Interviewer: The target is a bacterial helix-turn-helix domain-containing protein.

Target sequence: MEIKDIIKHIHCYMELQNNAERITQEDMAKRIGISKRAYSEYYRGNNKPLGMKVLLRMLNKLTNDEIIKIVRMWQEDETRGRKREKKEKII

Starting nanobody, numbered sequentially along the chain: QVQLQESGGGLVQAGGSLRLSCAVSGITSDDYKGYWYRQAPGKQRELVAIITRTGFAVYADSAKGRFTISRDNTKNTVYLQMDNLKPEDTAVYYCNALYNDEEYWGQGTQVTVSS

This is the structural model for those sequences.
Amino acid sequence: MEIKDIIKHIHCYMELQNNAERITQEDMAKRIGISKRAYSEYYRGNNKPLGMKVLLRMLNKLTNDEIIKIVRMWQEDETRGRKREKKEKII
Amino acid sequence: QVQLQESGGGLVQAGGSLRLSCAVSGITSDDYKGYWYRQAPGKQRELVAIITRTGFAVYADSAKGRFTISRDNTKNTVYLQMDNLKPEDTAVYYCNALYNDEEYWGQGTQVTVSS
Repeated sequence: MEIKDIIKHIHCYMELQNNAERITQEDMAKRIGISKRAYSEYYRGNNKPLGMKVLLRMLNKLTNDEIIKIVRMWQEDETRGRKREKKEKII
Repeated sequence: QVQLQESGGGLVQAGGSLRLSCAVSGITSDDYKGYWYRQAPGKQRELVAIITRTGFAVYADSAKGRFTISRDNTKNTVYLQMDNLKPEDTAVYYCNALYNDEEYWGQGTQVTVSS
């Protein structure tokens, strides 16, 4: 799981909250308070580091259950990555 | 020349199951969002589910617990598994793909659930 996948998952939750209507990248950028270009780079995964303030702004658009889901999915993916790294080093 | 083609609709008794397929052609990347919508006669089109390239899915309340959206990126196909069907699920089901900020629609497939 990459950071761009987290961006897209949050985007999907916000679309569901938006009466299940499409939210453009431009409109999402407005809601988060960043430029369209910056959001598009996060969305496409153009090796741009995600700022902590931007992540917090995005999470604050979600419900409590949605925040938990996003954080837990990332934790589970990291746990799998650590297990794979340990296996490779043992070999 | 993006084209979406739904299949798998039909008539089913209440409590039954159907699997809808949406074949996506003209997009060579898996980097699109797949959507299922439905529209019953005289009602507004409503979202059923959304799926990302990674298989992350979100569902409208009407679909939660009964419907499962999925995708096979090697076949470039999006699916909707519908279980425990009810007469109120009777509608035309549409797939939609969002790619490069453009949305593409299928023609729709009829699902009819008899009591």

Designer: All structures and binding effects discussed here are computed predictions, not measurements.

Interviewer: The first round is Thr54→Ser in the binder's CDR2. The threonine rests against target Asp5 and hydrogen-bonds to target His9. How would affinity compare with the starting design, our reference?

Designer: Predicted affinity is lower, so Thr54 stays. The variant has no reliable modelled pose. Serine keeps the hydroxyl but lacks the methyl group, which may help with packing.

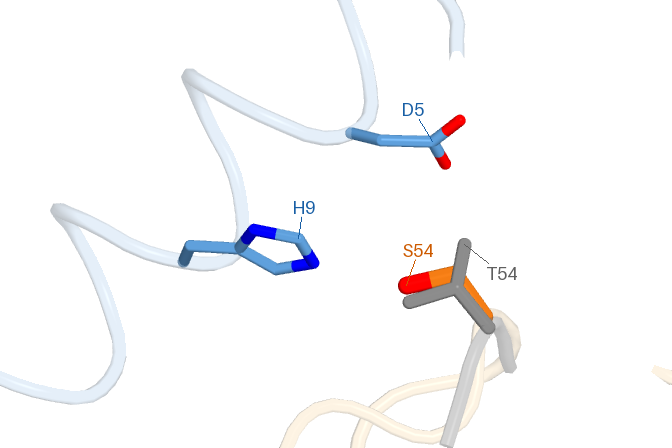
Thr54→Ser overlaid on the reference pose near target Asp5 and His9, with the old side chain gray, the new one orange and target residues blue. Each close-up shows one of several predicted models, with close polar atoms joined by dashes; some don't hold up in repeat predictions, and the text doesn't count them.

Interviewer: In CDR1, Tyr35 hydrogen-bonds to target Glu15 and Arg22 and lies against that arginine. Is Tyr35→Phe worth synthesizing for tighter binding?

Designer: No, it is predicted to bind worse, and tyrosine stays. The variant cannot be placed with confidence, but phenylalanine lacks the hydroxyl, so lost hydrogen bonding is the likely cost.

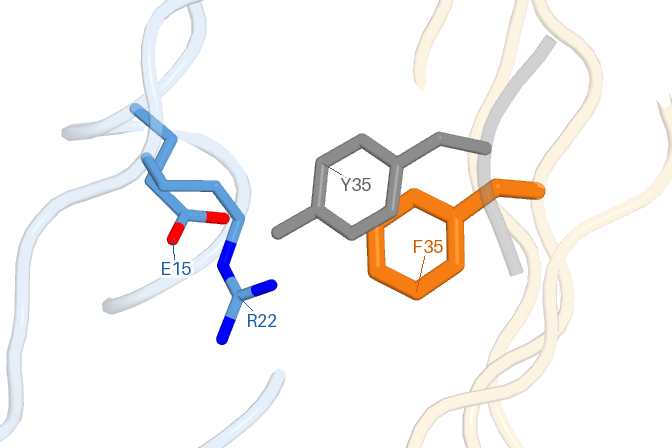
Tyr35→Phe beside target Glu15 and Arg22.

Interviewer: Lys33 in CDR1 touches target Cys12 and forms a salt bridge with target Glu15. Would binding suffer with Lys33→Ile?

Designer: No, predicted binding improves, and this becomes the reference. Ile33 keeps the cysteine contact without the salt bridge. Elsewhere, binder Tyr37 gains a hydrogen bond to target Arg22 as binder Tyr35 loses its own, and binder Asp101 pairs with target Arg44. A compact hydrophobic side chain may suit the cysteine better, though those other shifts could also contribute.

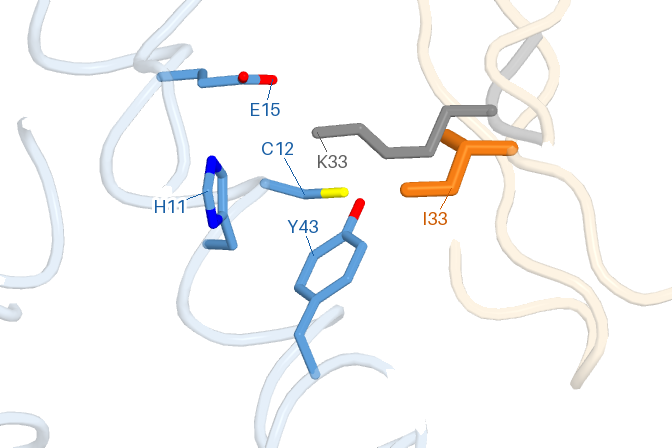
Lys33→Ile among target His11, Cys12, Glu15 and Tyr43.

Interviewer: Imagine changing only Val58→Leu in CDR2, where valine sits against target Tyr13. How would affinity compare?

Designer: Predicted affinity is roughly unchanged, so the reference keeps valine. The longer leucine reaches target Cys12 as well as Tyr13, but the added contact brings no evident benefit.

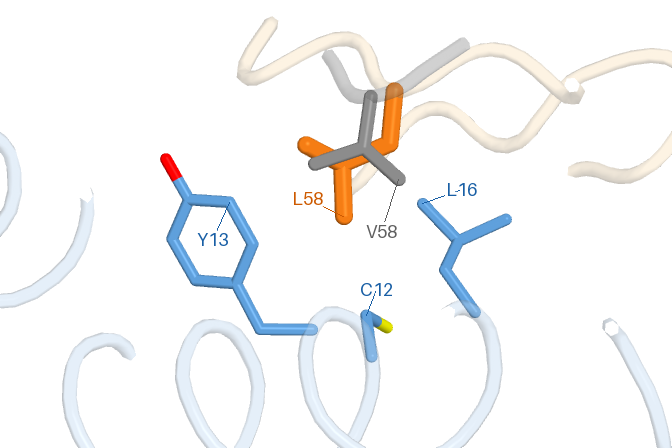
Val58→Leu near target Cys12, Tyr13 and Leu16.

Interviewer: Glu103 in CDR3 lies along target Arg22 and forms a salt bridge with it. Is Glu103→Asp worth making?

Designer: Likely yes: it is predicted to bind more tightly and is carried forward. Asp103 keeps the salt bridge while giving up the packing. The shorter acid may hold the same charge pair with less flexibility to lose, although the contacts alone don't explain the gain.

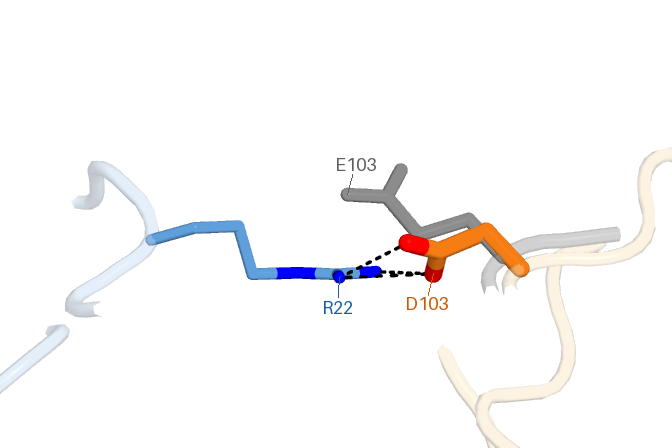
Glu103→Asp beside target Arg22.

Interviewer: The next round pairs Ile33→Met in CDR1 with Asp101→Tyr in CDR3. In the current reference, Ile33 touches target Lys8, while Asp101 hydrogen-bonds to target Gln25 and forms a salt bridge with target Arg44. Would binding suffer?

Designer: Yes, predicted binding suffers greatly, and neither is kept. Met33 still touches the lysine. Tyr101 lies against target Gln25 and Arg44 and hydrogen-bonds to the latter. Binder Tyr37 loses its bond to target Arg22, and binder Thr54 its packing against target His9. Losing the charge pair may matter, but either substitution could be responsible.

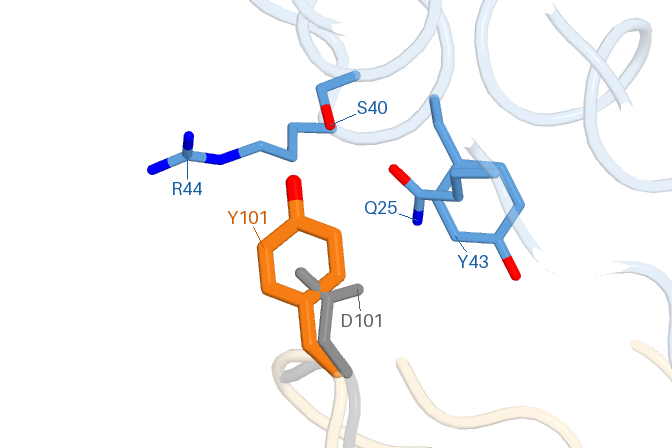
Asp101→Tyr among target Gln25, Ser40, Tyr43 and Arg44.

Interviewer: Imagine Phe56→Glu in CDR2 together with Asp103→Trp in CDR3. Phe56 nestles among target His9, Tyr13, Lys69 and Met73, and Asp103 pairs with target Arg22. How would affinity compare?

Designer: It is predicted to be far lower, so the reference stands. No dependable pose emerges. One change puts a charge in a largely nonpolar patch and the other removes a salt bridge partner, so both are plausible causes.

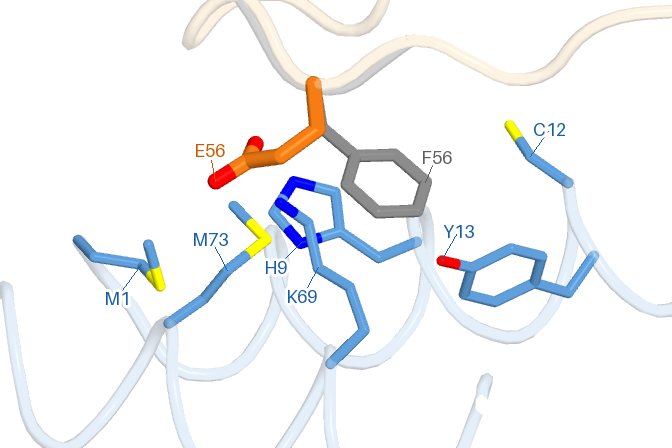
Phe56→Glu overlaid on the reference pose, near target His9, Tyr13, Lys69 and Met73.

Interviewer: Is Thr54→Val plus Phe56→Tyr worth synthesizing? In CDR2, Thr54 touches target Asp5 and His9 and hydrogen-bonds to the histidine, while Phe56 occupies the patch just described.

Designer: No, it is expected to bind much worse, and both are dropped. Val54 touches only target Asp5. Tyr56 meets target Met1 and His9, leaving the rest of the patch. Binder Thr52 loses a hydrogen bond to target His9, while binder Val58 gains contact with target Leu16. The loop seems to sit differently, but this pair can't show which change is to blame.

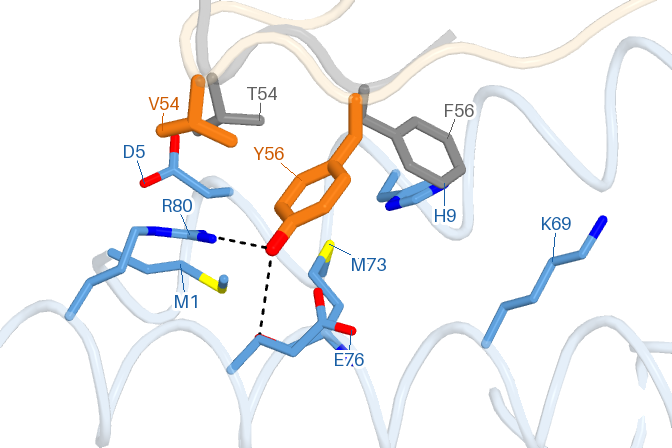
Phe56→Tyr and Thr54→Val near target Met1, Asp5, His9, Lys69 and Met73.

Interviewer: Would binding suffer with Phe56→Tyr alone, adding a hydroxyl to the ring that contacts target His9, Tyr13, Lys69 and Met73?

Designer: Yes, predicted binding falls sharply, and Phe56 stays. There is no trustworthy pose, but the site may have no room or partner for the hydroxyl. This substitution is enough for a large loss, which leaves the effect of valine at binder position 54 unknown.

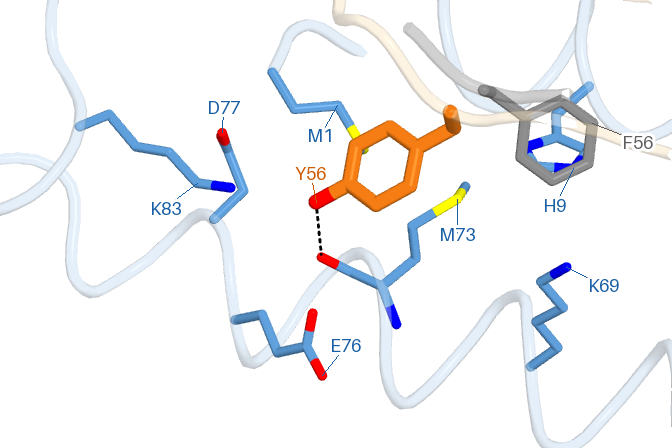
Phe56→Tyr near target Met1, His9, Lys69 and Met73.

Interviewer: Thr52 in CDR2 both touches and hydrogen-bonds to target His9. How would a version with Thr52→Leu compare?

Designer: Its computed affinity is lower, so it is set aside. Leu52 still touches the histidine but cannot make the hydrogen bond, and binder Thr54 stops packing there too. A larger, purely nonpolar side chain probably fits this spot less well.

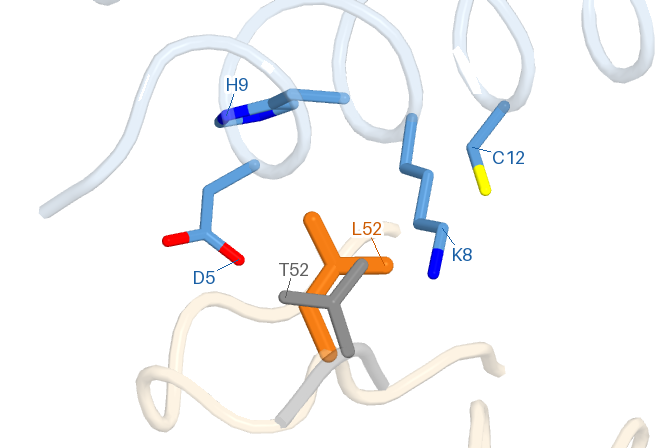
Thr52→Leu among target Asp5, Lys8, His9 and Cys12.

Interviewer: At that same contact with target His9, is Thr52→Ser worth making?

Designer: No, it is predicted to bind far worse, and threonine remains. Ser52 keeps the hydrogen bond, but neither it nor binder Thr54 packs against the histidine. Binder Leu47 gains contact with target Leu16. Taken with the leucine result, this suggests that the position needs both threonine's hydroxyl and its branched shape, though the contacts don't explain why serine costs so much.

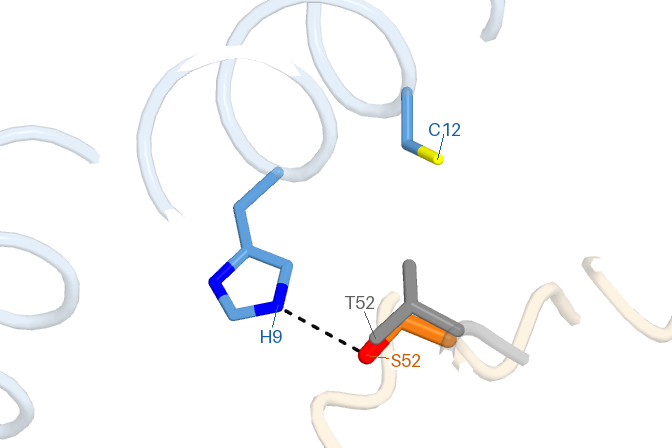
Thr52→Ser beside target His9 and Cys12.

Interviewer: If Phe56→Met replaced the CDR2 ring lying among target His9, Tyr13, Lys69 and Met73, would binding suffer?

Designer: Yes, the predicted loss is large, and the reference is unchanged. Met56 touches target Met1, His9 and Met73 but misses Tyr13 and Lys69, while binder Val58 picks up target Leu16. Being hydrophobic appears insufficient. The patch seems to prefer a flat ring with no polar tip.

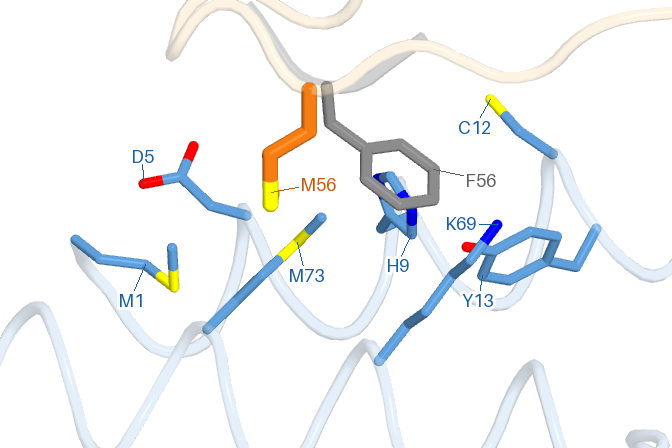
Phe56→Met among target Met1, His9, Tyr13, Lys69 and Met73.

Interviewer: Imagine Thr54→Glu in CDR2, where threonine contacts target Asp5 and His9 and hydrogen-bonds to the latter. Where would affinity land?

Designer: Far below the reference in the prediction, so Thr54 stays. Glu54 keeps those contacts but brings a negative charge close to target Asp5. Binder Asp31 and Asp101 lose salt bridges to target Lys4 and Arg44 respectively, and binder Thr52 loses its bond to target His9, although binder Leu47 reaches target Leu16. Repulsion and extra bulk may be shifting the whole interface.

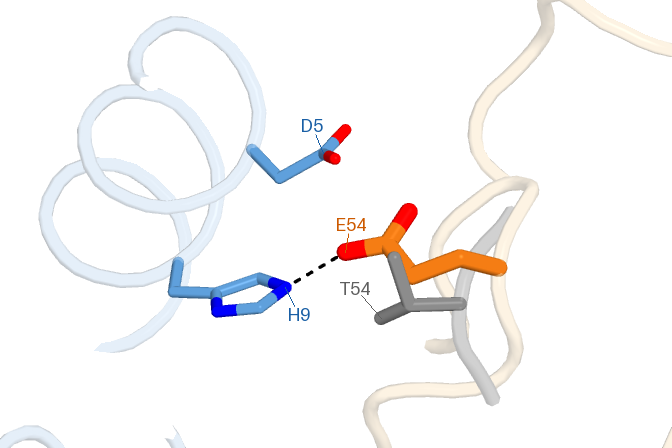
Thr54→Glu beside target Asp5 and His9.

Interviewer: This round combines Val58→Leu in CDR2 with Leu98→Asp in CDR3. Val58 rests on target Tyr13, and Leu98 only grazes target Arg22 and Tyr43. Is it worth synthesizing?

Designer: Likely yes. Predicted binding is tighter, and both substitutions enter the reference. Leu58 contacts target Cys12 and Tyr13, while Asp98 forms a salt bridge with target Arg22. Since Leu58 alone made little difference, the new charge pair is the likelier source of the gain, though that comparison used an earlier reference.

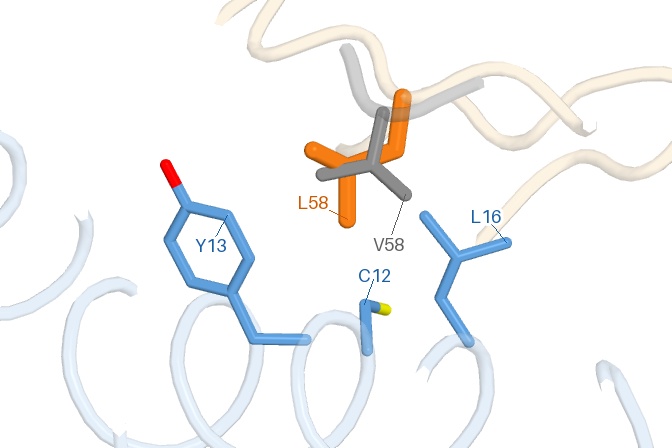
Val58→Leu beside target Cys12, Tyr13 and Leu16.

Interviewer: Glu102 in CDR3 has no lasting contact with the target. Would binding suffer with Glu102→Gln?

Designer: No, it is predicted to hold steady, and the reference keeps glutamate. Gln102 makes no consistent contact either, which is probably why removing the charge matters little.

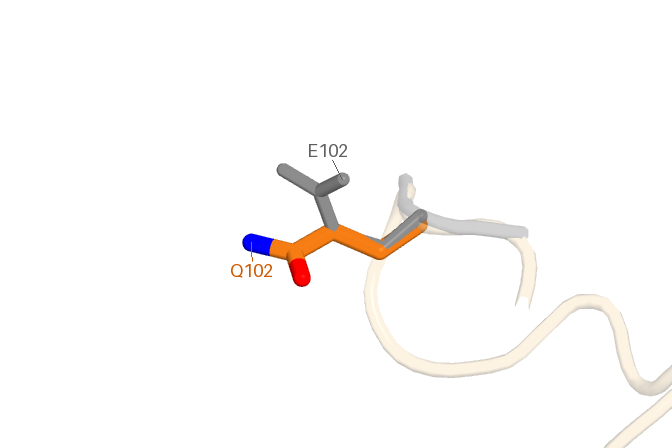
Glu102→Gln, with no target residue close enough to be drawn.

Interviewer: Imagine Tyr35→Leu in CDR1 with Arg53→Tyr in CDR2. In this reference, Tyr35 hydrogen-bonds to target Glu15 and Arg22 and leans on the arginine. Arg53 forms salt bridges with target Glu2 and Asp5, near the like charge of target Lys4. How would affinity compare?

Designer: Modelled affinity is much lower, and neither is kept. Leu35 has no stable hold on the target, and Tyr53 makes only a hydrogen bond to target Asp5. Binder Asp31 also loses its salt bridges to target Lys4 and Lys8, and binder Ile33 its contact with the latter. Both substituted sites give up polar interactions, so either could account for the drop.

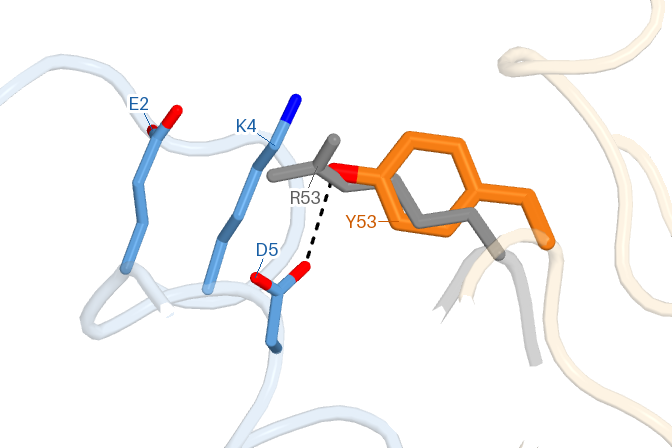
Arg53→Tyr near target Glu2, Lys4 and Asp5.

Interviewer: Starting from those same contacts, is Tyr35→Trp with Arg53→Asn worth making?

Designer: No, it is expected to bind far worse, so the reference stands. Trp35 lies against target Glu15 and Arg22 without hydrogen bonds. Asn53 hydrogen-bonds to target Asp5 but cannot form salt bridges, and binder Ile50 loses touch with target Cys12. Packing and neutral contacts may be poor replacements for the original interactions, but the two effects can't be separated.

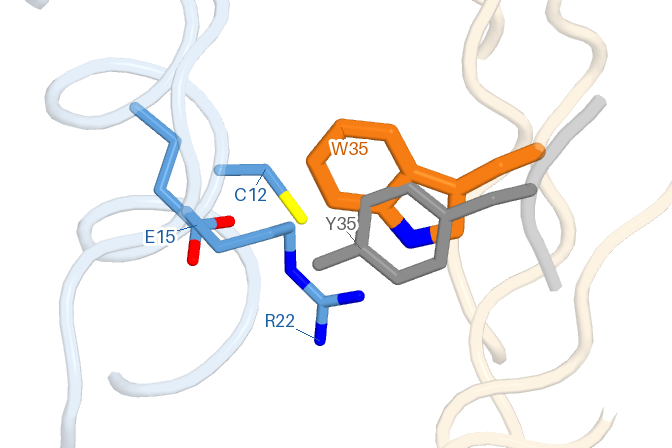
Tyr35→Trp near target Cys12, Glu15 and Arg22.

Interviewer: Ile50 in CDR2 sits against target Cys12. Would binding suffer with Ile50→Ser?

Designer: Yes, predicted binding suffers badly, and isoleucine stays. Ser50 hardly reaches the cysteine, while binder Tyr37 gains packing against target Arg22. The small polar side chain probably leaves a gap in a hydrophobic part of the interface.

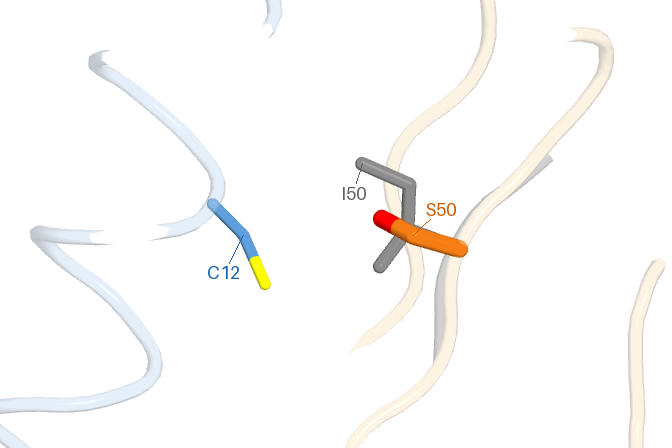
Ile50→Ser beside target Cys12.

Interviewer: Which design is best overall?

Designer: The one carrying Lys33→Ile, Val58→Leu, Leu98→Asp and Glu103→Asp. It is predicted to bind far better than the starting nanobody, with moderate confidence in the modelled interface.

Final sequence: QVQLQESGGGLVQAGGSLRLSCAVSGITSDDYIGYWYRQAPGKQRELVAIITRTGFALYADSAKGRFTISRDNTKNTVYLQMDNLKPEDTAVYYCNADYNDEDYWGQGTQVTVSS

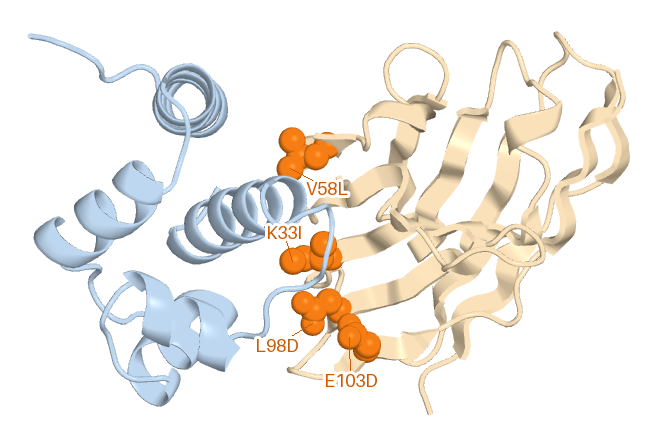
The whole final complex, with the target pale blue, the binder pale orange and side chains that differ from the start as orange spheres.

Interviewer: What does this target want from a binder?

Designer: Around target Arg22, the predictions favor short acids at binder positions 98 and 103, alongside hydrogen bonds from binder Tyr35, Tyr37 and Asn96. The Tyr35 hydroxyl, which also reaches target Glu15, appears worth keeping.

Around target Cys12, they favor hydrophobic side chains, with isoleucine at binder positions 33 and 50 and either valine or leucine at 58. At target His9 they are more selective, preferring binder Thr52 and Thr54 for combined packing and hydrogen bonding, and binder Phe56 to extend across target Tyr13, Lys69 and Met73. Binder Arg53 complements target Glu2 and Asp5, and binder Asp31 complements target Lys4 and Lys8, although no round isolates either.

The predictions argue against an acid at binder position 54, serine at 50, 52 or 54, leucine at 52, and tyrosine or methionine at 56. At this interface, even adding a hydroxyl or removing a methyl group can carry a large predicted cost.